A leucine on a loop of acyl-CoA thioester hydrolase was the landmark of this site, with framework and CDR3 side chains of the starting nanobody gathered around it. Beside it lay a largely hydrophobic stretch of strands, and beyond that a helix.

The target sequence: MTSTAIPHSFPIGIDPADIDFMGHVNNASYLKWVQAAVISHWQRLAPADAVASHLWVALKHEITYRKPAFLDDEVIATVLLEKVQGARAFYETIIRRGEDVLAEVRSSWCCLDAETLRPARLTDSVIEHFYPPRD

The starting nanobody: QVQLVESGGGMVQPGGSLRLSCAASGFNVGTSNMSWVRRAPGKGPEWVSYIDGAFGFTIYADSVKGRFTISRDNAKNTLYLQMNSLKPEDTALYYCARIDVVNDEVTTYWGQGTQVTVSS

Predicted structure:
Amino acid sequence: MTSTAIPHSFPIGIDPADIDFMGHVNNASYLKWVQAAVISHWQRLAPADAVASHLWVALKHEITYRKPAFLDDEVIATVLLEKVQGARAFYETIIRRGEDVLAEVRSSWCCLDAETLRPARLTDSVIEHFYPPRD
Amino acid sequence: QVQLVESGGGMVQPGGSLRLSCAASGFNVGTSNMSWVRRAPGKGPEWVSYIDGAFGFTIYADSVKGRFTISRDNAKNTLYLQMNSLKPEDTALYYCARIDVVNDEVTTYWGQGTQVTVSS
Repeated sequence: MTSTAIPHSFPIGIDPADIDFMGHVNNASYLKWVQAAVISHWQRLAPADAVASHLWVALKHEITYRKPAFLDDEVIATVLLEKVQGARAFYETIIRRGEDVLAEVRSSWCCLDAETLRPARLTDSVIEHFYPPRD
Repeated sequence: QVQLVESGGGMVQPGGSLRLSCAASGFNVGTSNMSWVRRAPGKGPEWVSYIDGAFGFTIYADSVKGRFTISRDNAKNTLYLQMNSLKPEDTALYYCARIDVVNDEVTTYWGQGTQVTVSS
């Protein structure tokens, strides 16, 4: 797979509970948003039967905090599938307020068979839903 | 040693409610990835709900959204499934599961299940 996957934009609902004493979003909330955005990406693009038969568990998140977020901000997470290797998927998520990058996140996830809760390889036909149609 | 013991199942009429419990030992429920899975008579397992260990993010199967709520009580080291507006198709053996991630490897631990029967 050499083509670029379809990006997924996910609007963030900032909750007053996300705001710390200093008046900005606490750092842990960014990872909560990343998890919601990645799951939304899967649910939107994958076939319904694949969504019903698979679960995702986060293995690792690497996050770089660039700028703070505030309660009144309009924040969007943009999710990009970087690659799939067997049962693992690797994502980049960029969290933005307009042109301002607030955080950059790289994540790895493990796909599980929903019946056994054991790692499950995604089929090529499922993965293809995440890429533009090609010639 | 990891143990998961489900309870709270029983017989209930359609529209009724039950709360399932999963008492855990050998690990901390409050920081663990946990799931409920059910097996209806004559059918394979069906995933019901999941709670993420790091942030408590919850996900539900479409068939139970709005009716079921996964939660945990960290002081009692117990996972719950509140089931409202129960339907006959919710009849199943309900299992609690822990999905453990160590060094990028996944290991899954299962309870023995608790029976839920919804019939008029």

All structures and changes in binding were predicted by computer, and none was measured at the bench. Numbering runs sequentially along each chain and follows no antibody scheme.

That leucine, target L117, met binder V37, I99, T108 and W110. The binder's CDR2 lay against the target helix from A28 to I39, while CDR3 crossed the strands to reach target R88.

The first variant, F57E, ranked worse than the start. Binder F57, in CDR2, had rested on A36 and I39 of the target helix, and with glutamate there the complex could not be placed reliably. A charge probably suited that nonpolar patch poorly, though there was no dependable structure to confirm it.

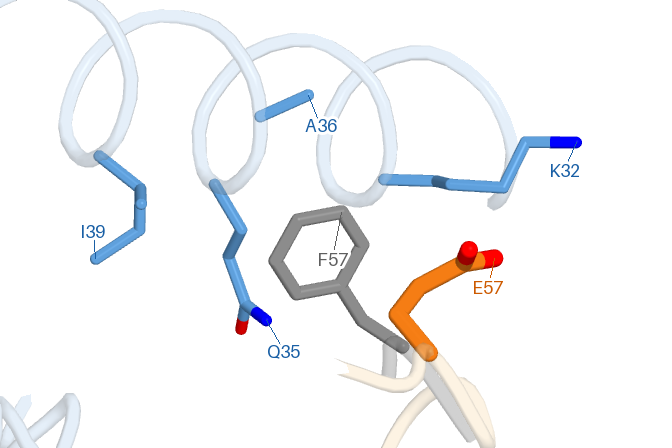
F57E laid onto the earlier pose near target K32, Q35, A36 and I39, with the old side chain gray, the new one orange and target residues blue. These views use one predicted model apiece and draw its polar contacts as dashes; the description keeps to bonds found in a majority of the models.

S35H, in CDR1, left the ranking about unchanged, and the start remained the running best. The serine had only grazed target L55 and L117. Histidine, in a different pose, made equally faint contact with target V57 and A58, so the larger side chain brought no substantial packing.

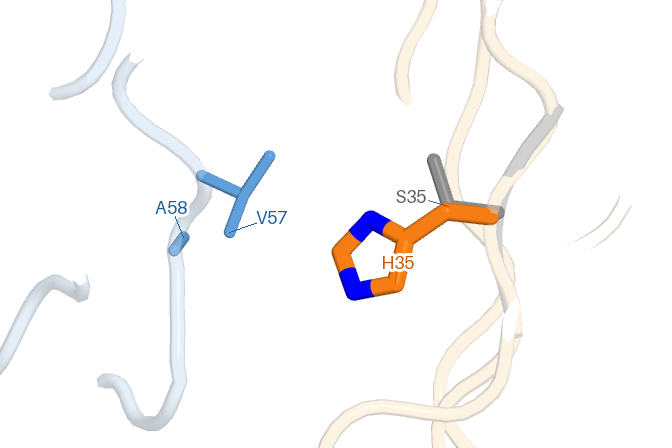
S35H near target V57 and A58, with the old binder laid onto the new pose.

D52Y, in CDR2, gave a better predicted binder and became the running best. The aspartate had hydrogen-bonded to target Q35. Tyrosine instead lay against target I39, W56 and W109 and bonded to the W56 backbone. In CDR3, binder I99 and V101 gained contact with target V57, and binder D104 with target R88. An aromatic ring tipped with a hydroxyl plausibly suited a spot offering both nonpolar surface and an accessible backbone.

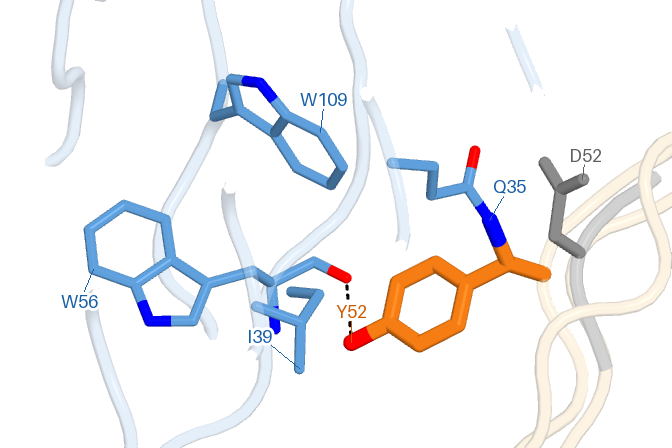
D52Y with target Q35, I39, W56 and W109.

The predicted effect of I99L, in CDR3, was negative. Isoleucine had spanned target V57, L112 and L117, whereas leucine kept only L117, and binder V106 lost touch with target P119. The two side chains are isomers, so the position of the branch seemed to matter beyond hydrophobicity alone.

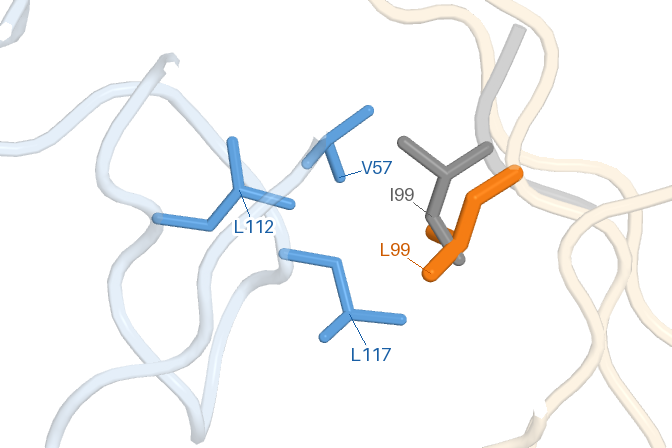
I99L with target V57, L112 and L117.

Further along CDR3, V106S ranked worse. Valine had covered target C110, L112 and P119, and serine traded these for a hydrogen bond to the target L117 backbone. Binder V101 picked up target C110 and L112, but binder I99 lost target V57 and L112, and binder D104 lost its backbone bond with target R88. The new polar contact apparently did not repay the disturbance.

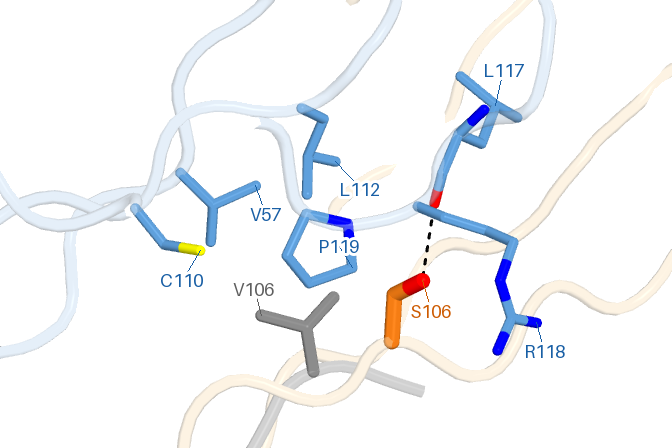
V106S with target V57, C110, L112, L117 and P119.

S35W was expected to hurt badly. Where the small CDR1 serine had just brushed target L117, tryptophan left the complex without a trustworthy pose. The indole may have been too large to fit between the two proteins.

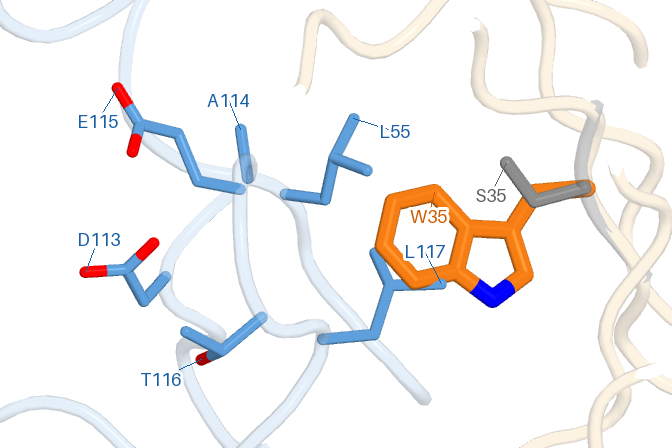
S35W laid onto the earlier pose, near target L55 and the loop from D113 to L117.

With S35M, the nanobody was a poorer predicted binder. Methionine reached target L55 and L117 more fully than serine had, but the pose shifted. Binder I99 lost its packing against target L117, and binder T108 lost its hydrogen bond to that residue's backbone. Filling this space seemed to come at the neighbours' expense.

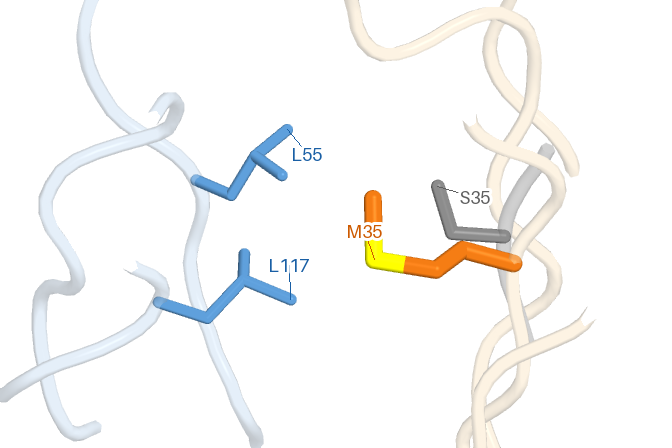
S35M with target L55 and L117.

T108I, in CDR3, ranked far worse. Threonine had both leaned on target L117 and hydrogen-bonded to its backbone, and the isoleucine variant yielded no reliable arrangement. Isoleucine keeps the branched shape but lacks the hydroxyl, so loss of the hydrogen bond was a likely cause, perhaps along with the added bulk.

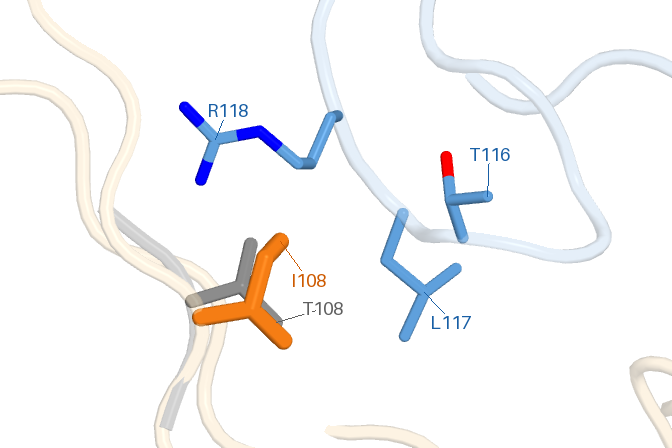
T108I laid onto the earlier pose, near target T116, L117 and R118.

D104E, also in CDR3, was expected to help, and it joined D52Y in the running best. Aspartate had already formed a salt bridge and a backbone hydrogen bond with target R88. Glutamate kept both, while its packing moved from R88 to target L59. The extra methylene probably let it touch the leucine with its charge still paired.

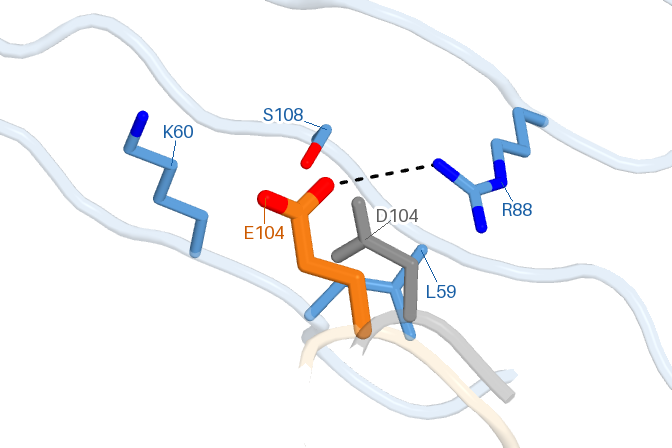
D104E with target L59, K60, R88 and S108.

V101I+E104D had a strongly negative predicted effect. Isoleucine touched target V57 and L59 just as valine had, and the restored aspartate gave up L59 while holding target R88. Elsewhere, binder Y50 lost a hydrogen bond to the target W56 backbone, and binder I99 lost target V57. Undoing the glutamate presumably explained some of the drop, but V101I was never tried alone.

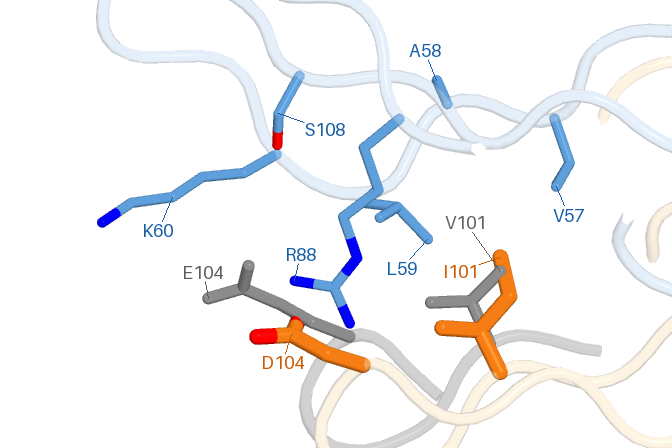
V101I+E104D with target V57, L59, K60 and R88.

V101M by itself made a far poorer predicted binder. Methionine met the same target strand residues as valine, V57 and L59, so the contacts did not explain the result. Taken with the previous variant, it hinted that this CDR3 position had little tolerance for anything larger than valine.

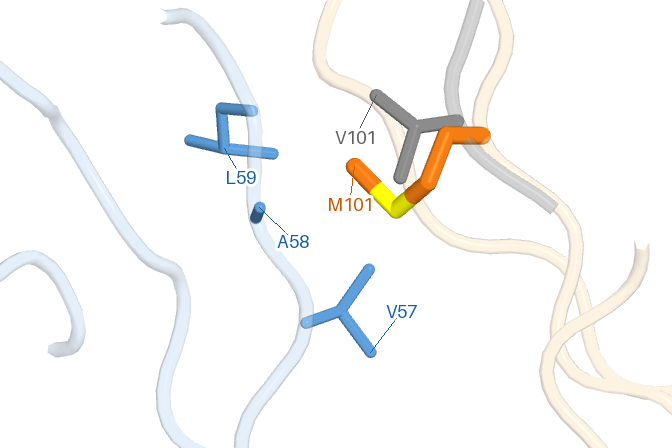
V101M with target V57, A58 and L59.

Back in CDR2, F57M ranked better and was carried forward. Phenylalanine in the running best had rested on target I39, and methionine did the same. A flexible nonpolar chain may have fitted the helix surface more easily than a rigid ring, although the unchanged contact offered no direct evidence.

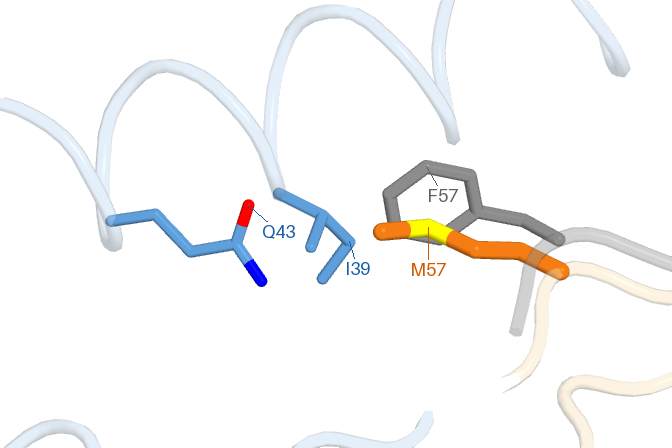
F57M with target I39 and Q43.

For M57Y, the predicted effect was negative. Tyrosine kept target I39 and added A36, yet in CDR3 binder E104 came off target L59 and binder E105 lost a salt bridge with target R88. The ring may have altered how the nanobody sat, gaining contact locally while giving it up across the interface.

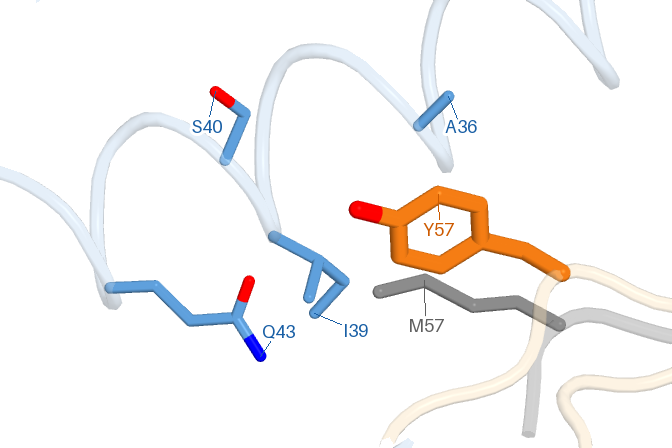
M57Y with target A36, I39, S40 and Q43.

The CDR2 pair Y52I+F55M ranked worse. In the running best, binder Y52 lay against target Q35 and I39, which isoleucine scarcely reached. Binder F55 had covered target K32 and Q35, and methionine retained only K32. Both replacements thinned the contact with the helix, and their shares of the loss could not be separated.

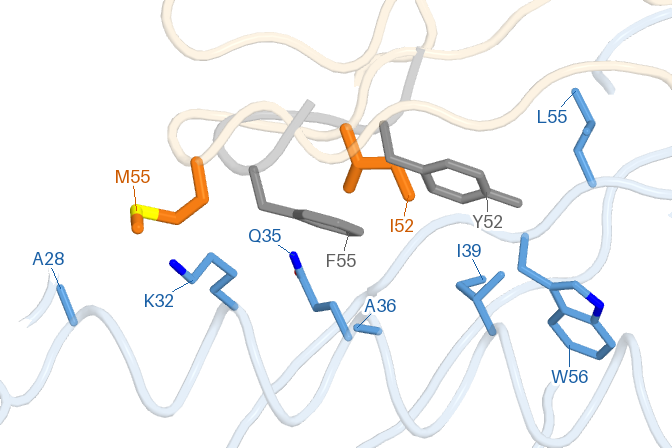
Y52I+F55M with target K32, Q35, I39 and W56.

S35Y ranked far below the running best, whose CDR1 serine now sat against target L117. Tyrosine instead met target L55 and hydrogen-bonded to the target W56 backbone, as binder Y50 lost its own bond there. The pose shifted, binder Y52 left target I39, and target A114 passed from binder W47 to P45. The ring appeared to compete with existing contacts.

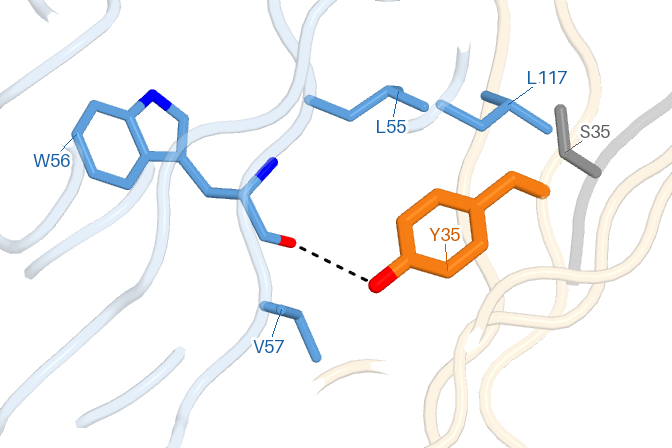
S35Y with target L55, W56, V57 and L117.

Y50L+I99W, spanning CDR2 and CDR3, was expected to hurt greatly. Leucine kept the tyrosine's contact with target L55 but could not bond to the W56 backbone, and tryptophan held target V57 and L112 but not L117. Binder W47 gained bonds to the backbone of target V51 and A52, and binder I59 reached target I39. However, binder E105 lost its salt bridge to target R88, and binder V106 lost target P119. Crowding by the tryptophan was plausible, but neither replacement was tested alone.

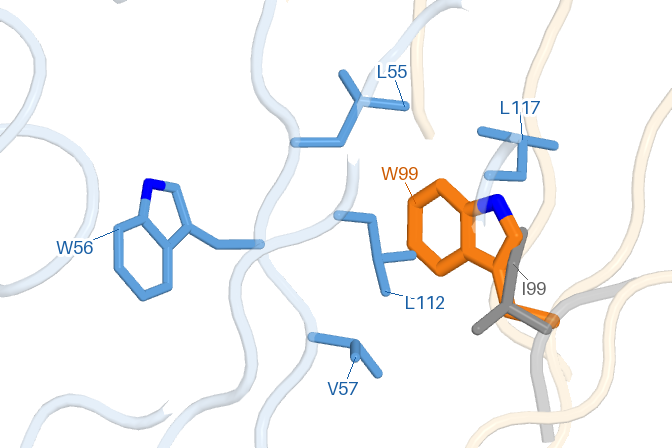
I99W with target L55, W56, V57, L112 and L117.

S35F produced a poorer predicted binder. Phenylalanine exchanged the serine's contact with target L117 for L55 and V57. In the framework, binder W47 moved from target A114 to V51 and A52, while binder P45 took up A114. Binder Y50 lost its bond to target W56, and binder M57 left target I39. Once more, bulk here seemed to unsettle the surrounding interface.

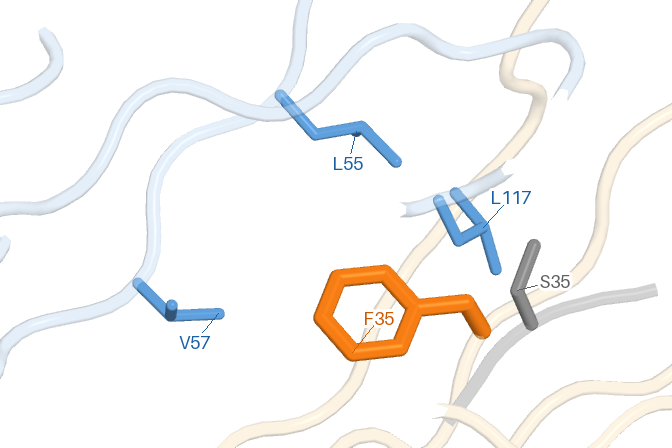
S35F with target L55, V57 and L117.

Y50I+I59L, both in CDR2, had a positive predicted effect and entered the running best. Binder I50 stayed on target L55 without the tyrosine's bond to the W56 backbone, and binder L59 touched target I39 where the isoleucine had touched L55. Binder Y52 gained target V57, while binder V106 lost target P119. Better distributed nonpolar packing may have outweighed the lost bond, though neither replacement could be credited separately.

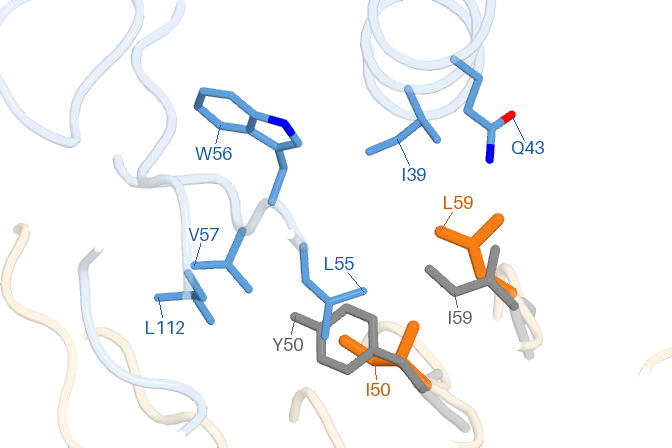
Y50I+I59L with target I39, L55, W56 and V57.

The best design overall carried Y50I+D52Y+F57M+I59L+D104E. It ranked far better than the start, and its interface was predicted with confidence.

Its sequence: QVQLVESGGGMVQPGGSLRLSCAASGFNVGTSNMSWVRRAPGKGPEWVSIIYGAFGMTLYADSVKGRFTISRDNAKNTLYLQMNSLKPEDTALYYCARIDVVNEEVTTYWGQGTQVTVSS

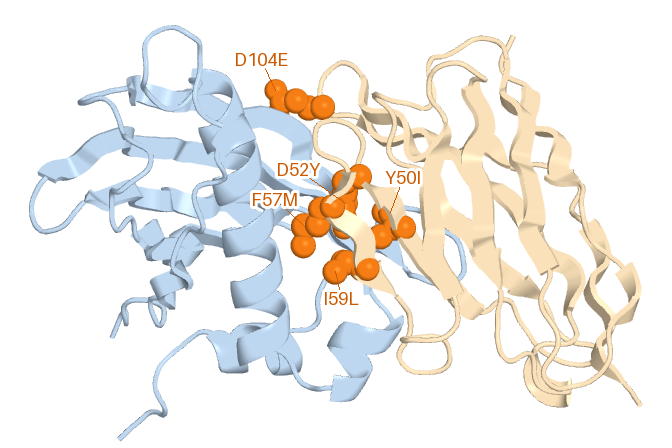
The whole final complex, with the target pale blue, the binder pale orange and the side chains that differ from the start as orange spheres.

Overall, the predictions favored a closely fitted nonpolar surface with well-placed polar anchors. Around target L117, that meant binder V37 and W110 from the framework, isoleucine at 99, and a threonine at 108 able to bond to the target backbone. Over the target strands, they favored compact valines at binder 101 and 106, facing target V57 and L59 and target C110 and L112 respectively. Target R88 was best matched by glutamate at binder 104, with binder E105 alongside.

In CDR2, they favored tyrosine at 52, which in the final model lay against target Q35, W56 and V57 and bonded to the W56 backbone. Binder F55, M57 and L59 covered the target helix, and binder I50 met target L55. At binder 57, methionine was preferred to either ring tried, and a negative charge was disfavored.

Binder 35 was best left as serine, since histidine brought no gain and methionine, phenylalanine, tyrosine and tryptophan all ranked lower. The predictions also argued against enlarging binder 101, making 106 polar or replacing the threonine at 108 with isoleucine. A new local contact was not enough to favor a replacement, because several variants that gained one gave up contacts elsewhere and ranked worse.